The target is the host cell division inhibitor Icd-like protein from Salmonella enterica.

Target sequence: MRNNRPCFVWRFFSCQQSTYHTVTATSEREARAQLPDAPCLFAARIRVEGCAMFKIIVTSTDHATGCTTRVTLRQTYKTLKGAEKAAQRLAYVCSPDGRTITFTRDADVQEVRHA

Starting minibinder: MPPSREELRRDIEVKLRLVESLIERYRRRGDRDERSLERAVDIAEEALRRLDRRAAEQIRDYRDQFRNNPEYIARAIRAILRAEARERGIRLRQ

Backbone model:
């Protein structure tokens, strides 16, 4: 059944290394599969409430032809503030003669939720 | 006496919210309301006059270029406002 199961941060104490391993998973079985050694003792499970991720979509327009492209950047952002700062940096206007705009680049910030 | 940096930032952010509203309307409905677009251009020019007079003059010339595609006019206005604020060291939406 495909649904939005909550994710948890799992902490296990590694008997080999005498330290903690921390992994993110939806179940203990999935979490244990990620551990690099054994035996590991369960220590904690911490619920991760909706960890928001942000993507940037760039619209570039050639104003002489009207051609428009839209590209979703591969980089993601953990915070809205970080994504909006990046969107501001990406803004670009080309006006070679100082009177006519020939090209613009405009960024949208889109929230992407993980379940 | 010129406005403080924070007053200027707030003013630009209000104008950006208005332009973003226009972008959303144009995308969703294909709305061709030229009065809203003219309002956005006037708002952008007013904000830019406080930042860079040359950019303010350019926004008026820009309007004539895009009468056939109002979404892209609104997007260009957003790009111009963001770029000019960045040139002045004004961080938006912080």

Every structure and every effect on binding described here is a computed prediction, not a measurement.

## Q58L and R86L

Hypothetically, would Q58L with R86L make the starting design, our first template, worse or better at binding? Worse, the prediction says. Binder Q58, in helix 3, hydrogen bonds to the backbone of target G98, and binder R86, in helix 4, to that of target Q88, R89 and A91. Leucine side chains cannot hydrogen bond: L58 rests against target R99, T100 and I101, and L86 against target R89. Binder Y72 also loses its bond to target T68. Either change could be responsible, and neither is kept.

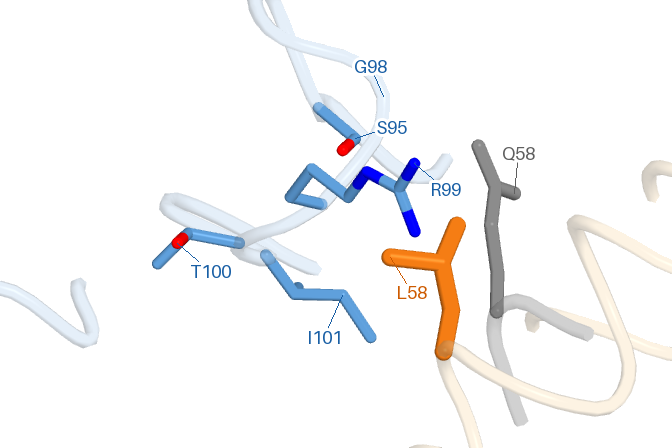
Q58L near target S95 and G98 to I101, with the old side chain gray, the new one orange and target residues blue. Only one of the repeated predictions is pictured each time, with dashes for its possible hydrogen bonds; the discussion ignores those that don't recur across predictions.

## R82A

Is complex formation favoured or disfavoured by R82A? Strongly disfavoured, as modelled. From helix 4, binder R82 forms a salt bridge with target D106, hydrogen bonds to the backbone of target A107 and lies against target Q88 and A91. Alanine lacks both the reach and the charge, which probably explains why the mutant has no reliable placement on the target.

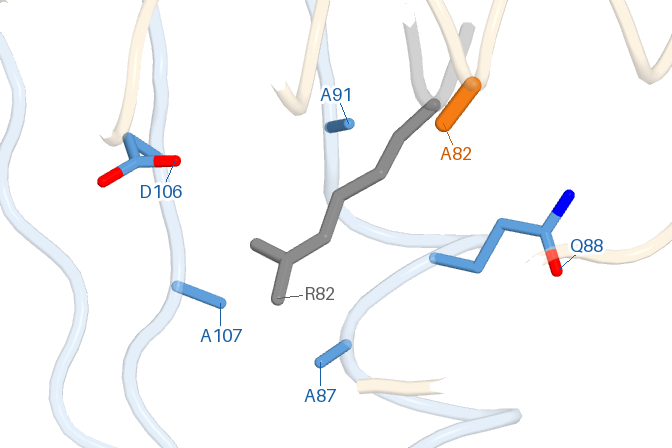
R82A, overlaid on the template's pose, near target Q88, A91, D106 and A107.

## F66L and I80Y

Would you expect F66L with I80Y to loosen the binder's hold? Yes, it is predicted to loosen. Binder F66, in helix 3, touches target H63, whereas the smaller leucine finds no lasting partner. In helix 4, binder Y80 meets target V93 just as I80 does, and binder R27 gains a salt bridge with target D108. The lost aromatic contact may be the cost, but so may the bulkier tyrosine.

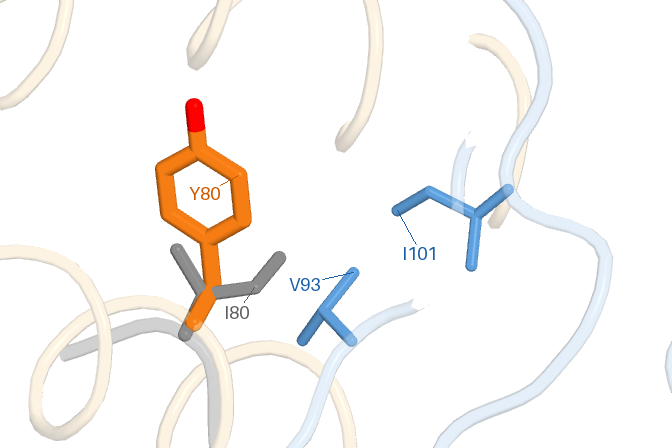
I80Y beside target V93 and I101.

## E71K

Is the E71K mutant worse at binding than the template? Yes, far worse in the prediction. Binder E71, in a loop, forms a salt bridge with target R70, which already has the binder's positive R27 and R75 nearby. Lysine would turn that attraction into further repulsion, a plausible reason why no convincing complex emerges.

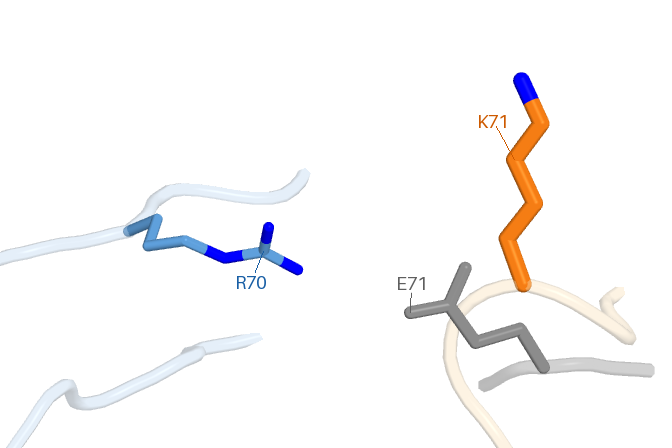
E71K, overlaid on the template's pose, near target R70.

## I59V

Is I59V something you would regret ordering? No, it is predicted to improve binding. Neither isoleucine nor valine at this helix 3 position keeps up a contact with the target, so the effect seems indirect. Binder Y62 gains a hydrogen bond to target S95 and packing against target S95 and R99. Meanwhile binder Q58 loses its bond to target G98, and binder Y72 its packing on target T68. Perhaps the shorter side chain lets the helix settle differently. This mutant becomes the template.

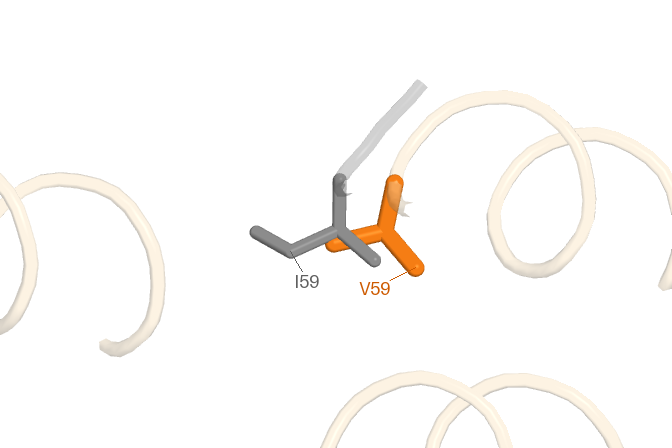
I59V, with no target residue close enough to be drawn.

## D61E and A79V

Would D61E with A79V make the binder worse or better at binding? Much worse, by computation, with no dependable pose. Binder D61, in helix 3, leans on target R99, and glutamate lengthens it without altering its charge. Binder A79, in helix 4, just grazes target A91, Y92, V93, R105 and D106. A branched valine may not fit such close quarters, though the two changes cannot be separated. The I59V template stays.

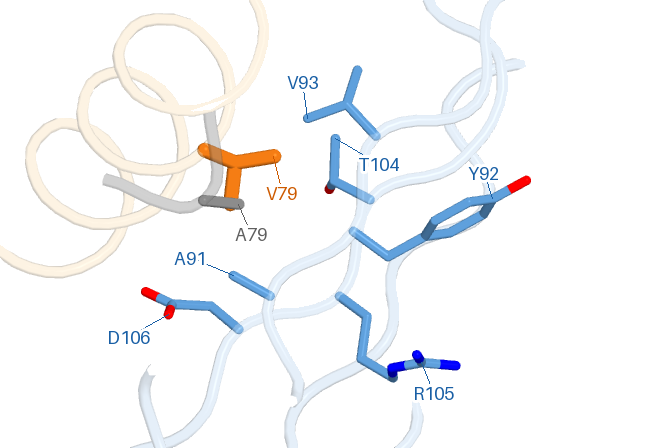
A79V among target A91 to V93 and T104 to D106.

## R82Y

Does R82Y favour or disfavour the complex? It is predicted to disfavour it heavily, leaving the binding mode uncertain. Tyrosine is large and can hydrogen bond, but it cannot replace binder R82's salt bridge to target D106, and its rigid ring may miss the backbone of target A107. Taken with R82A, this suggests that the site needs arginine's charge and flexible reach more than mere bulk.

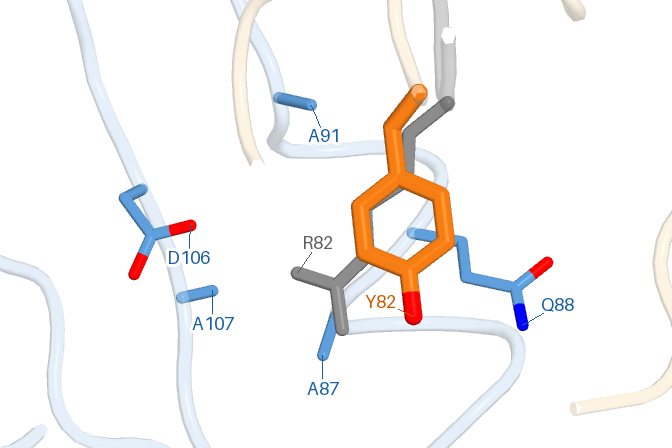
R82Y near target Q88, A91, D106 and A107.

## Q58S and A83I

Should we expect Q58S with A83I to loosen the hold? Yes, the modelled hold loosens greatly, and no clear pose remains. Binder Q58 now rests against target G98, which serine may be too short to reach. Binder A83, in helix 4, only brushes target A91, and isoleucine could crowd that narrow gap. Either could account for the loss.

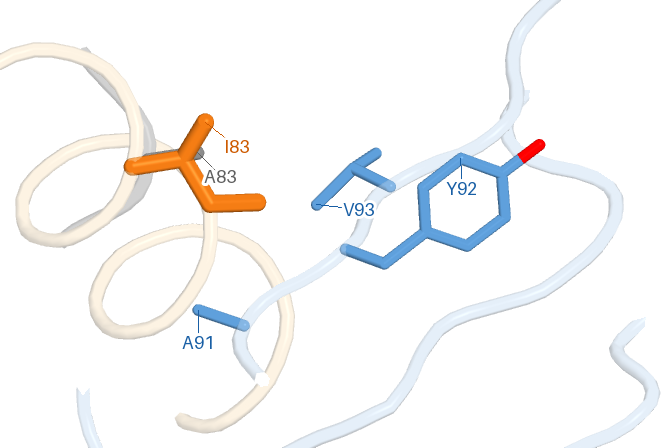
A83I, overlaid on the template's pose, near target A91, Y92 and V93.

## I80T

Does the I80T mutant bind less well than the template? Yes, far less well, going by the prediction. Binder I80 makes a hydrophobic contact with target V93. Threonine keeps the branched shape but is smaller and carries a hydroxyl, and the mutant cannot be docked with any certainty. The contact seems to need more nonpolar surface than threonine offers.

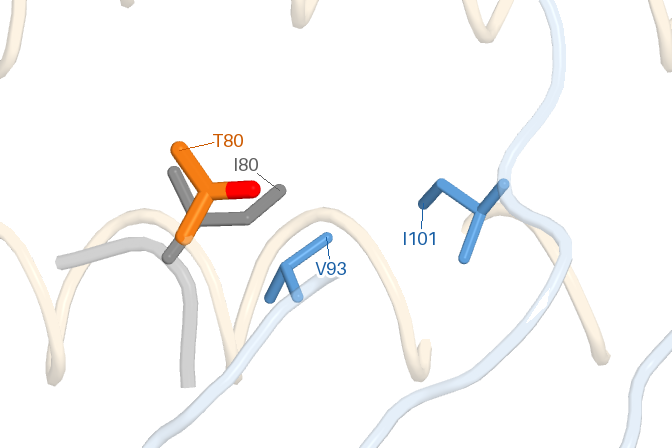
I80T, overlaid on the template's pose, near target V93 and I101.

## Y62M

Would you regret ordering Y62M? Probably, since predicted binding falls sharply. Binder Y62, in helix 3, hydrogen bonds to target S95 and spreads its ring against target S95, R99, T100 and I101. Methionine is hydrophobic but has neither the flat face nor the hydroxyl. Losing one or both is the likely reason that no trustworthy complex forms.

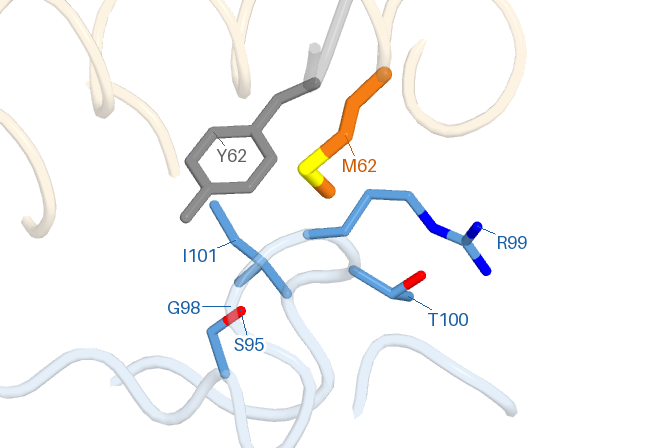
Y62M beside target S95 and G98 to I101.

## R75I

In principle, would R75I make binding worse or better? Far worse, as computed, with the pose left unresolved. Binder R75, in helix 4, sits against target T59 and D106 and forms salt bridges with target D106 and D108. Isoleucine would relieve its repulsion with target R70, but it cannot pair with the aspartates, and that pairing appears to matter much more.

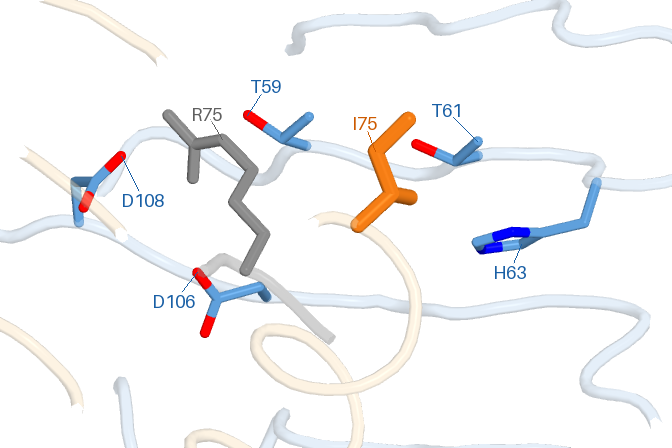
R75I, overlaid on the template's pose, near target T59, T61, H63, D106 and D108.

## L92A

Is complex formation helped or hindered by L92A? Severely hindered in the prediction, which finds no credible arrangement. Binder L92, in the C-terminal loop, lies against target Q88 and hydrogen bonds to it through its own backbone. Alanine could still make that bond, so the leucine side chain probably matters, either for its packing or for holding the loop in place.

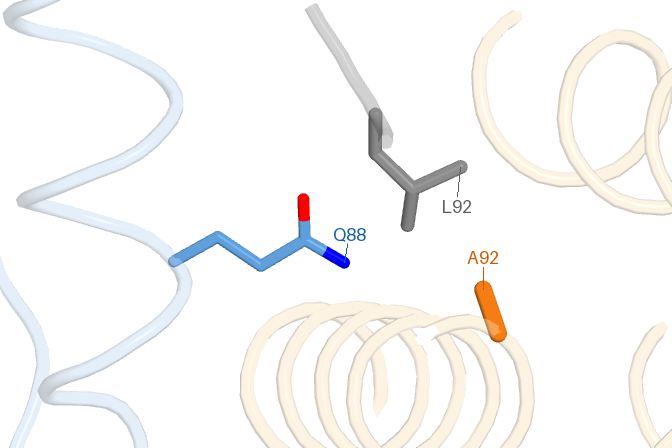
L92A, overlaid on the template's pose, beside target Q88.

## I80S

Would you expect I80S to weaken the binder's grip? Yes, the predicted grip is far weaker, and the binder has no settled position. Serine offers target V93 even less nonpolar surface than threonine does. Both results suggest that binder position 80 needs a sizeable hydrophobic group, which fits with the tyrosine tried earlier still reaching that valine.

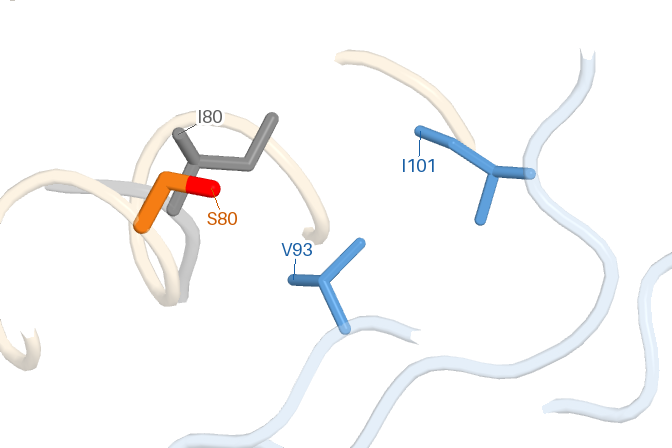
I80S, overlaid on the template's pose, near target V93 and I101.

## D61N and R86A

Is the mutant with D61N and R86A a poorer binder than the template? No, it is predicted to be better. Binder N61 still rests on target R99, and its amide, a donor that aspartate lacks, adds a hydrogen bond to the backbone of target G98. Binder A86 gives up arginine's hydrogen bonds to the backbone of target Q88, R89 and A91 but still touches target Q88.

Nearby, binder A79 and A83 now pack against target D106 and A91 respectively, while binder R82 leaves target A91. Helix 4 may be sitting more snugly, but neither change can take the credit alone. Both join I59V in the new template.

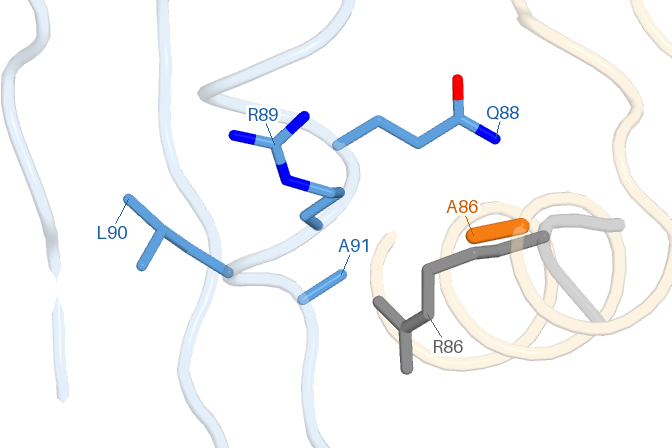
R86A beside target Q88, R89, L90 and A91.

## Y62M and I80M

Are Y62M and I80M together an order you would regret? Probably, as computed binding is far poorer and the pose is unreliable. The changes remove binder Y62's ring and hydroxyl from the target's S95 to I101 loop and swap binder I80, against target V93, for a more flexible chain. Y62M alone was very damaging on the previous template, so this says little about methionine at 80.

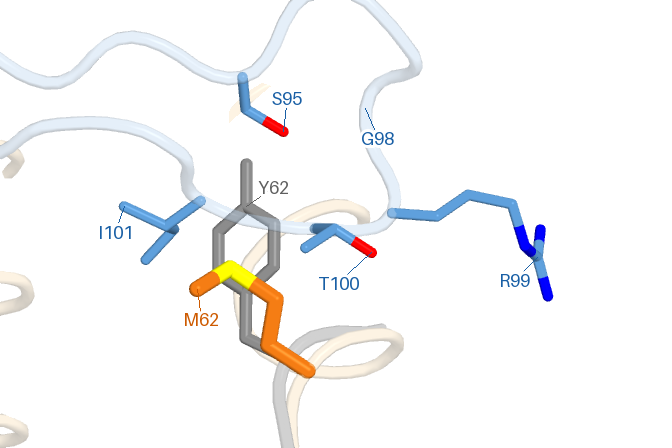
Y62M, overlaid on the template's pose, near target S95 and G98 to I101.

## A79G and A86L

Hypothetically, would A79G with A86L leave binding worse or better? Much worse, the prediction says, with no well-defined complex. Glycine removes the methyl that binder A79 sets against target D106 and tends to destabilise helices. Leucine adds bulk where binder A86 meets target Q88. Either could unseat helix 4, and neither is carried forward.

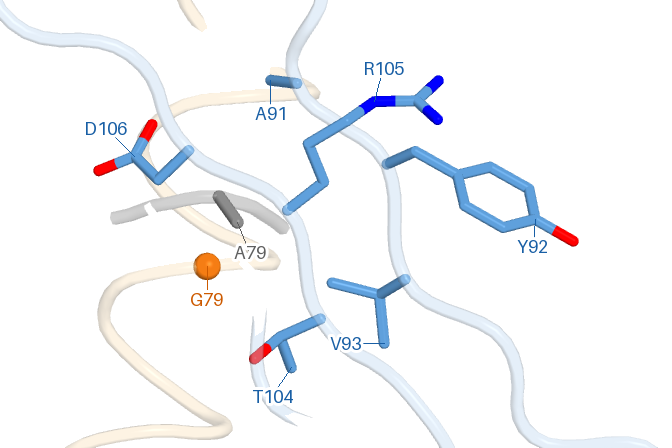
A79G, overlaid on the template's pose, among target A91 to V93 and T104 to D106.

## What this target wants

The best design carries I59V, D61N and R86A. It is predicted to bind far better than the start, and its interface is modelled with confidence.

Its sequence: MPPSREELRRDIEVKLRLVESLIERYRRRGDRDERSLERAVDIAEEALRRLDRRAAEQVRNYRDQFRNNPEYIARAIRAILRAEAAERGIRLRQ

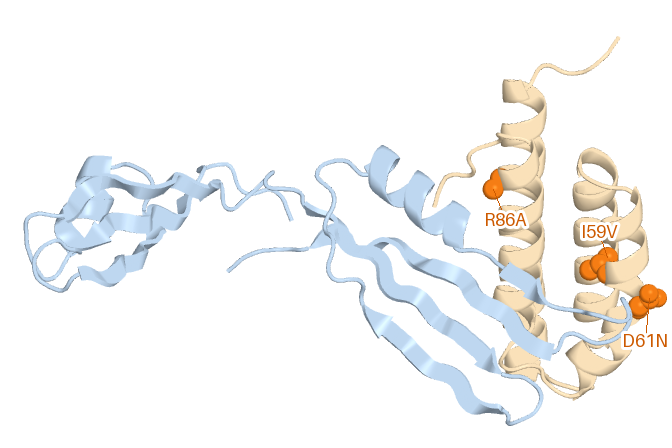
The whole final complex, with the target pale blue, the binder pale orange and the side chains that differ from the start as orange spheres.

The predictions favour long, positive side chains facing target D106 and D108, supplied by binder R75, R82 and the untested R78. They also favour tyrosine at binder 62 against the target's S95 to I101 loop, isoleucine at binder 80 against target V93, and leucine at binder 92 against target Q88. Valine at binder 59 seems to help indirectly, and asparagine at binder 61 with alanine at 86 is supported as a pair.

The predictions argue against stripping the charge from binder 75 or 82, putting small polar residues at 80, replacing the ring at 62 or trimming 92. Lysine at binder 71, near target R70, is also disfavoured, although E71's salt bridge is absent from the final model. More tentatively, since the evidence comes from paired changes, they favour keeping binder Q58 and F66, and leaving alanine at 79, 83 and 86, where helix 4 runs close to the target.